# A minibinder against an SseB N-terminal domain-containing protein

The target, an SseB protein N-terminal domain-containing protein from Methanobrevibacter woesei (possibly a single domain of it): MKINDLTRINNGEIVKESELKDKIDEFLQGNVDVESEIHKLLQEEVLILLVNESDDPISIEAYKNSKKFIIPVFTDLEEFNAGIIKLNFNKLNFKTKAFYATLEVIKEYGKNQENFEAITINPHFQNYLVNKKQL

The starting binder, 72 residues long: MKFPYDLSELEEFTPRPGETLSEFIRRVLRAYSRRTGKSIEEILADPDDRRQIREIVLGYQARQFNFPGRDR

Predicted starting complex, target first:
Amino acid sequence: MKINDLTRINNGEIVKESELKDKIDEFLQGNVDVESEIHKLLQEEVLILLVNESDDPISIEAYKNSKKFIIPVFTDLEEFNAGIIKLNFNKLNFKTKAFYATLEVIKEYGKNQENFEAITINPHFQNYLVNKKQL
Amino acid sequence: MKFPYDLSELEEFTPRPGETLSEFIRRVLRAYSRRTGKSIEEILADPDDRRQIREIVLGYQARQFNFPGRDR
Repeated sequence: MKINDLTRINNGEIVKESELKDKIDEFLQGNVDVESEIHKLLQEEVLILLVNESDDPISIEAYKNSKKFIIPVFTDLEEFNAGIIKLNFNKLNFKTKAFYATLEVIKEYGKNQENFEAITINPHFQNYLVNKKQL
Repeated sequence: MKFPYDLSELEEFTPRPGETLSEFIRRVLRAYSRRTGKSIEEILADPDDRRQIREIVLGYQARQFNFPGRDR
């Protein structure tokens, strides 16, 4: 979604459209020439994260093991809802919630995490990986 | 997580060391072109072929980042 869509969200609207999601789908279907456009759109988009407010400080739910730290991000609520169900985040409770953030915020969080490797956009339906070197 | 497509068992659609996703997709298109006898232009113009390419690519991506149930 775009930064201007935050006003619509604050007014209770559901924003389903995402140019970033649409371009990722073009890419995955074989149109590799849109890759630069995907990365440009990523700089402009507002993304959804799953955060855990039970943690001090507040944390982003992520794929983590001893070697890798990968942040899932979502372009819209459809992707968010599908992603959190399929990812089996067992700690979903009243303290876990959707959080709207820009790529800059996500990069700042990842920079402070050991073994930060990448983000994945829409892990359920697209699973589009962006390595930290491409951010 | 279960995926509806398991094309990753084919060696020609298995990613190679150091290959970017863009390079992988180009190689997948070439392999698909050889198997079908279609040009890459014809493949990209056909919605059914584009969906099949997407399924191959997503099968590969899912195997790289399947961490559900690991340490968080």

The site included a helix-and-loop stretch of the target around Phe27 to Asp33, a segment from Phe125 to Leu129, and strand residues Tyr63 and Ile70. The binder met it with three helices and a tail. Nobody measured binding here: every structure and outcome was computed. A script chose the swaps, and each step was compared with the running best.

## The flanks of helices 1 and 3

Step 1 combined Glu23Asp, Arg51Gln and Gly59Val, and was predicted to be advantageous. None of these binder positions touched the target steadily, before or after. Elsewhere, binder Phe65 gained packing on target Asn127, while binder Arg26 lost its salt bridge to target Asp33 and other packing on target Asp25 and Gln126 disappeared. Replacing a flexible glycine may have steadied helix 3, but no swap was isolated. All three were carried forward.

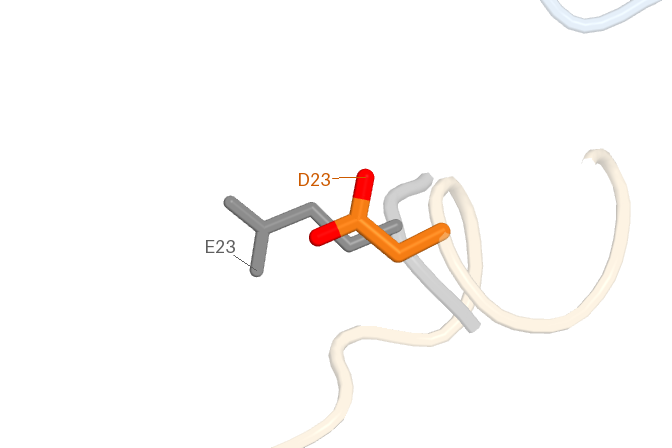
Glu23Asp, with no target residue near enough to draw; in the close-ups, old side chains are gray, new ones orange and target residues blue. Dashes in these pictures mark polar contacts in a single prediction; the text counts only contacts that most of the models share.

## The tail and helix 1

Step 2, Phe65Asn, was predicted to be severely damaging. The binder's phenylalanine had rested on target Asn127 and Leu129, and with asparagine there the binder could not be placed reliably. A small polar amide presumably could not replace the broad, greasy ring against the leucine.

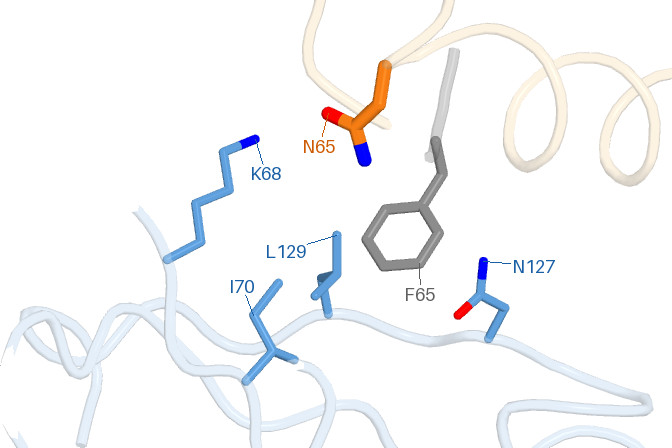
Phe65Asn overlaid on the earlier pose, with target Lys68, Ile70, Asn127 and Leu129.

Arg26Gln, in step 3, also came out as highly damaging in the prediction. This helix 1 arginine had lain against target Val32, and the variant had no dependable pose. Perhaps its long side chain mattered, or its positive charge near the target's acidic residues, although the salt bridge was already gone.

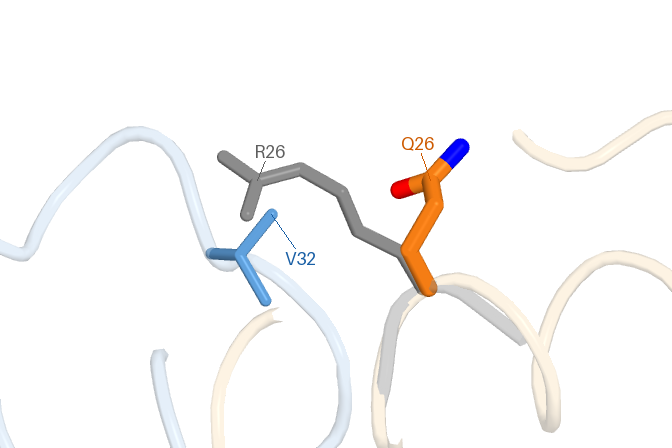
Arg26Gln overlaid on the earlier pose, with target Val32.

Step 4 brought Arg26Tyr, Leu29Pro and Arg70Tyr, with a strongly damaging predicted effect. Binder Arg26 and Leu29 had covered target Val32 and Gly30, while binder Arg70 had packed on target Leu87 and Asn88 and hydrogen-bonded to the Leu87 backbone. No convincing complex emerged. Proline disrupts helices, making it a suspect, but the blame could not be divided.

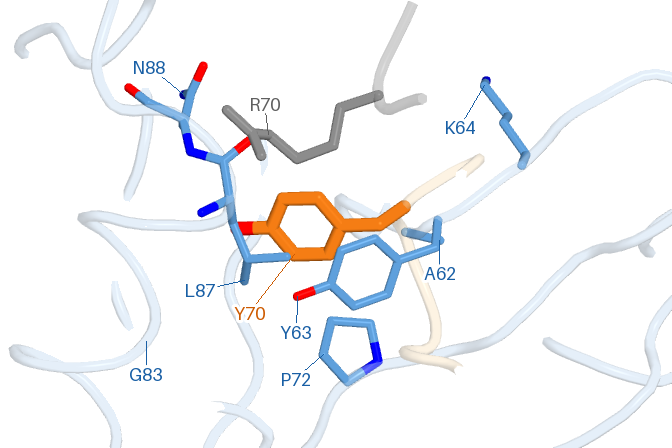
Arg70Tyr overlaid on the earlier pose, with target residues including Tyr63, Leu87 and Asn88.

Step 5 made Ser22Thr, Arg70Lys and Asp71Ser, and the prediction again was heavy damage. Besides the binder's Arg70 contacts, its Ser22 had sat against target Phe27 and its Asp71 had grazed target Lys64. The swaps were chemically modest, yet the binder's placement became uncertain, and the contacts did not reveal why.

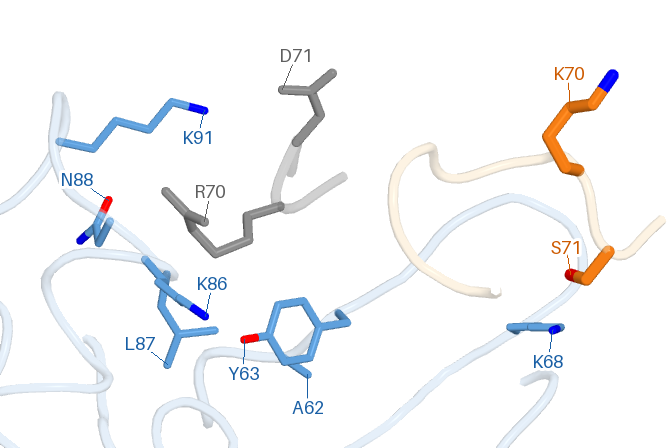
Arg70Lys and Asp71Ser overlaid on the earlier pose, with target residues including Lys86, Leu87 and Asn88.

In step 6, Arg70Ala alone was predicted to be advantageous. The binder gave up its contacts with target Leu87 and Asn88, leaving an alanine that just brushed target Lys86, and binder Phe67 came away from target Thr120. Lost contacts did not explain the gain, but the arginine's hydrogen bond was evidently dispensable. Ala70 joined the running best.

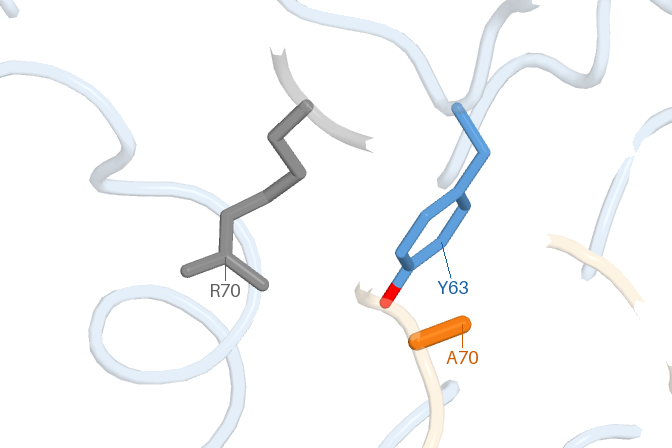
Arg70Ala, with the old binder overlaid on the new pose, beside target Tyr63.

## Helix 3 and the tail

Step 7 joined Arg54Tyr, Gln61Leu and Phe65Ile, a set predicted to be very damaging. Binder Arg54 had packed on target Leu28 and Gln29 and hydrogen-bonded to the backbone of target Phe125. Binder Gln61 had bonded to the backbone of target Gln126 and Asn127, and binder Phe65 had leaned on target Ile70. Leucine's side chain cannot make such bonds, which may have contributed to the loss of a reliable pose, though no swap was tested alone.

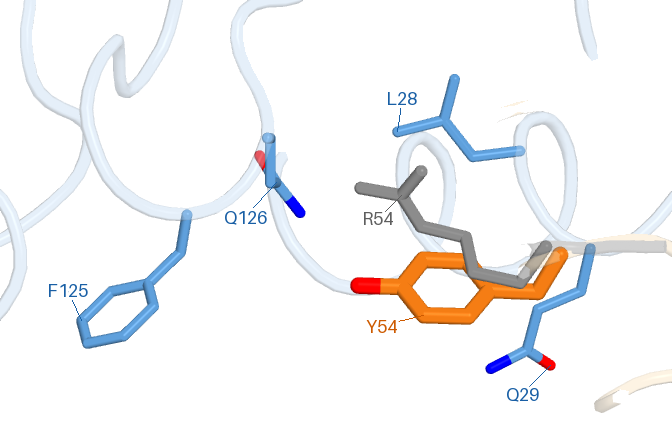
Arg54Tyr overlaid on the earlier pose, with target Leu28, Gln29, Phe125 and Gln126.

## Helix 1 and the tail

For step 8, with Ser22Arg, Val28Ala and Phe65Asn, the predicted damage was severe. Binder Ser22 had touched target Phe27 and hydrogen-bonded to target Glu35, while binder Val28 had no lasting contact. The variant found no trustworthy placement. Phe65Asn, now taking the ring off target Ile70, had been enough to cause that in step 2.

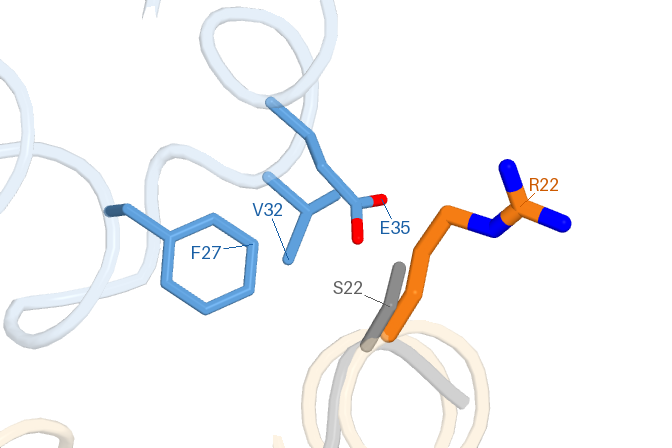
Ser22Arg from the triple variant overlaid on the earlier pose, with target Phe27, Val32 and Glu35.

Step 9 took Ser22Arg by itself, and it was predicted to be badly damaging. The serine's contacts with target Phe27 and Glu35 gave way to an uncertain pose. Arginine could in principle pair with the glutamate, but in this background the much larger side chain was apparently not accommodated.

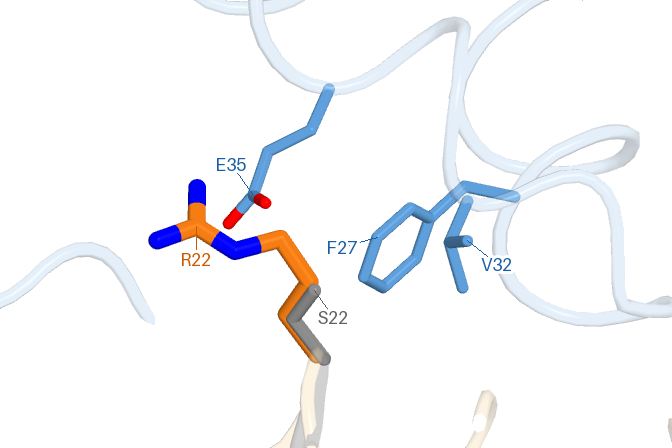
Ser22Arg alone overlaid on the earlier pose, with target Phe27, Val32 and Glu35.

## Helix 2 and the Gly30 loop

Leu44Gln, step 10, was computed to be strongly damaging. The binder's leucine had covered target Gly30 and Asn31, whereas glutamine hydrogen-bonded to the Gly30 backbone. Binder Arg50 lost its hydrogen bond to target Gln29, while binder Arg54 gained a salt bridge to target Asp25 and binder Arg72 reached target Lys64. The new contacts seemingly could not make up for a snug nonpolar cover on the loop.

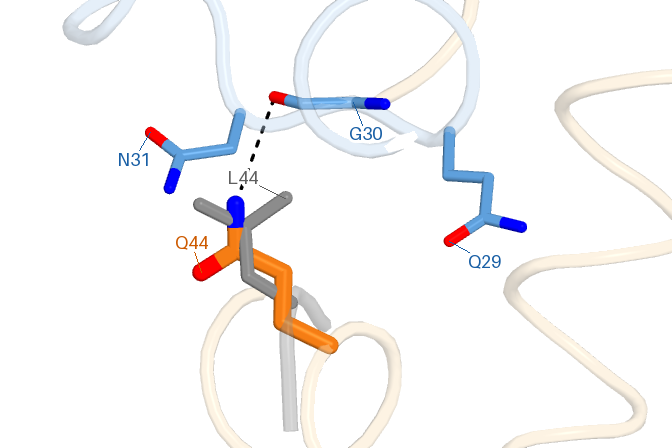
Leu44Gln, with target Gln29, Gly30 and Asn31.

Step 11 tried Leu44Val, Phe65Leu and Ala70Lys, and proved highly damaging in the prediction. These binder positions had met target Gly30 and Asn31, Ile70 and, faintly, Lys86, respectively; afterwards no pose was dependable. The first two swaps stayed hydrophobic but shrank, so reach and shape may have mattered, although the added lysine could also have been responsible.

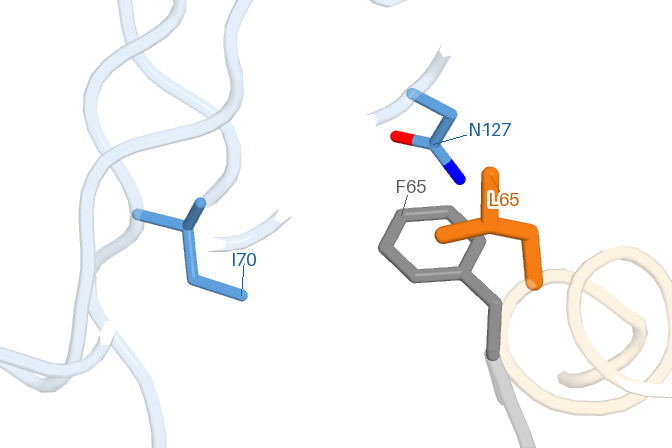
Phe65Leu overlaid on the earlier pose, with target Ile70 and Asn127.

Step 12 carried Leu44Glu, Arg54Ile and Asn66Gln, together predicted to be severely damaging. Binder Asn66 had made no steady contact, but the other swaps put a charge where leucine had covered target Gly30 and removed the arginine that bonded to target Phe125. Either might explain why the binder could no longer be placed with confidence.

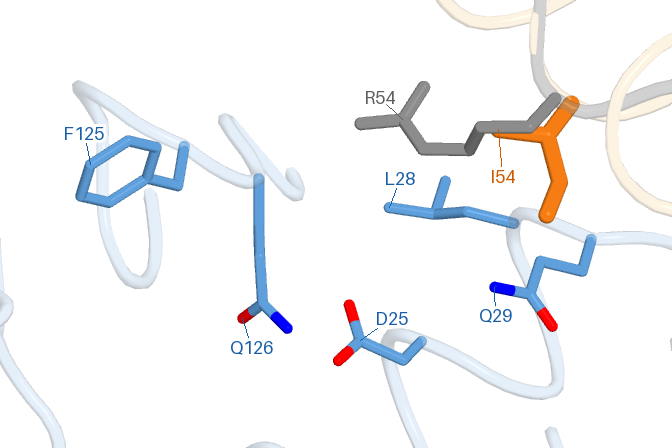
Arg54Ile overlaid on the earlier pose, with target Asp25, Leu28, Gln29, Phe125 and Gln126.

## The start of helix 1

Step 13 combined Thr20Ser, Ser22Arg and Val28Ala, and was predicted to be advantageous. Binder position 22 left target Phe27; its arginine packed on target Val32, hydrogen-bonded to that residue's backbone, and formed salt bridges with target Asp33 and Glu35. Binder positions 20 and 28 stayed clear of the target. Since Ser22Arg alone had been damaging, one or both companions presumably helped the helix present the arginine to this acidic patch. All three were kept.

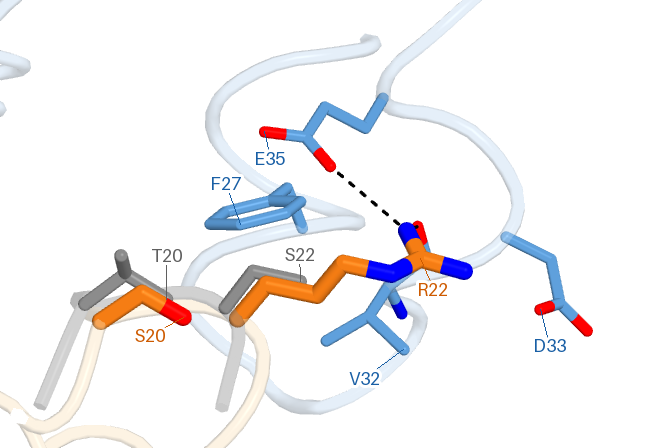
Ser22Arg and Thr20Ser, with target Phe27, Val32, Asp33 and Glu35.

## The tail and outlying positions

In step 14, Asn66Gly was predicted to be tolerated, with essentially no change. Neither residue held a steady contact with the target, which fitted the neutral result. The running best kept its asparagine.

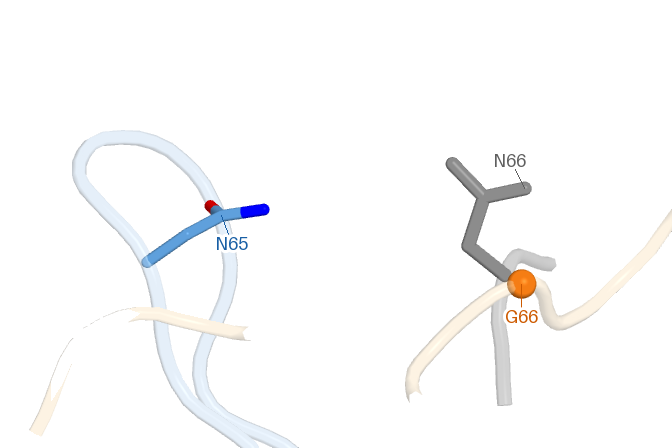
Asn66Gly, with the target's Asn65.

Step 15 introduced Ile25Leu, Phe65Lys and Gly69Ser, at a heavily damaging predicted cost. Binder Ile25 had nestled among target Phe27, Gly30 and Val32, binder Phe65 had packed on target Lys68, Ile70 and Leu129, and binder Gly69 had skimmed target Lys86. No reliable pose remained. A lysine on a largely greasy patch beside another lysine was a plausible cause, though not an isolated one.

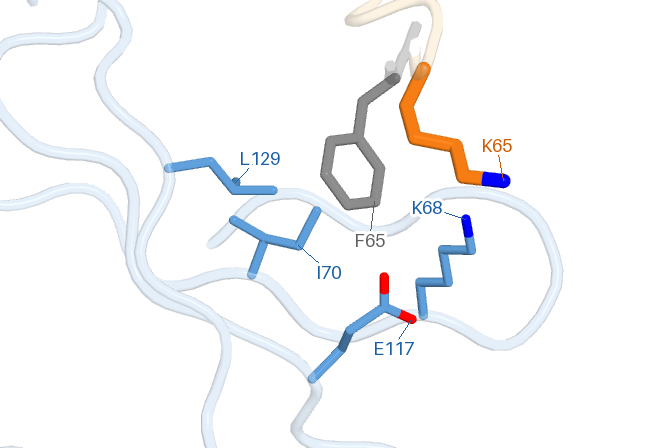
Phe65Lys overlaid on the earlier pose, with target Lys68, Ile70, Glu117 and Leu129.

Thr14Ile, Asn66Asp and Gly69Ser made up step 16 and were predicted to be tolerated, leaving matters about level. Binder position 14 remained off the interface, Asp66 grazed target Lys68, and position 69 traded a faint touch on target Lys86 for one on Lys64. Binder Pro68 gained packing on target Lys64 and Asn65, while binder Leu44 lost target Asn31. Gly69Ser thus seemed an unlikely culprit in step 15. The swaps were not kept.

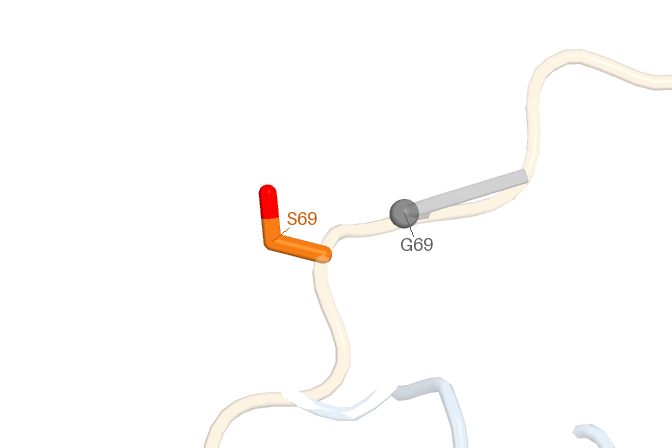
Gly69Ser, with the old binder overlaid on the new pose and no target residue near enough to draw.

## What this target wanted

The best design came from step 13 and carried Thr20Ser, Ser22Arg, Glu23Asp, Val28Ala, Arg51Gln, Gly59Val and Arg70Ala. It was predicted to be far better than the start, with a confidently modelled interface.

Its sequence: MKFPYDLSELEEFTPRPGESLRDFIRRALRAYSRRTGKSIEEILADPDDRQQIREIVLVYQARQFNFPGADR

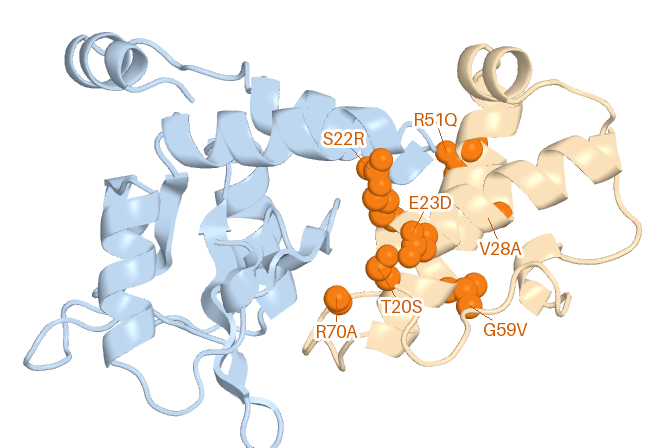
The final complex, with the target pale blue, the binder pale orange and side chains that differ from the start as orange spheres.

The predictions favored nonpolar cover over target Phe27 to Val32, supplied by binder Leu21, Ile25, Leu29, Leu44, Ile53 and Val57. They favored arginine at binder position 26 against target Val32, and at 22 facing target Asp33 and Glu35, the latter only in company with Ser20 and Ala28.

Along helix 3, the favored design kept long hydrogen-bonding side chains: Arg50 for target Gln29, and Arg54 and Gln61 for the target backbone from Phe125 to Asn127, though none was swapped alone. In the tail, the predictions favored the ring of binder Phe65 on target Lys68, Ile70 and Leu129, and alanine over arginine at binder position 70, while position 66 had some freedom.

They argued against shortening binder Arg26 to glutamine, against polar replacements for binder Leu44 or Phe65, and against trading nonpolar packing for an extra hydrogen bond.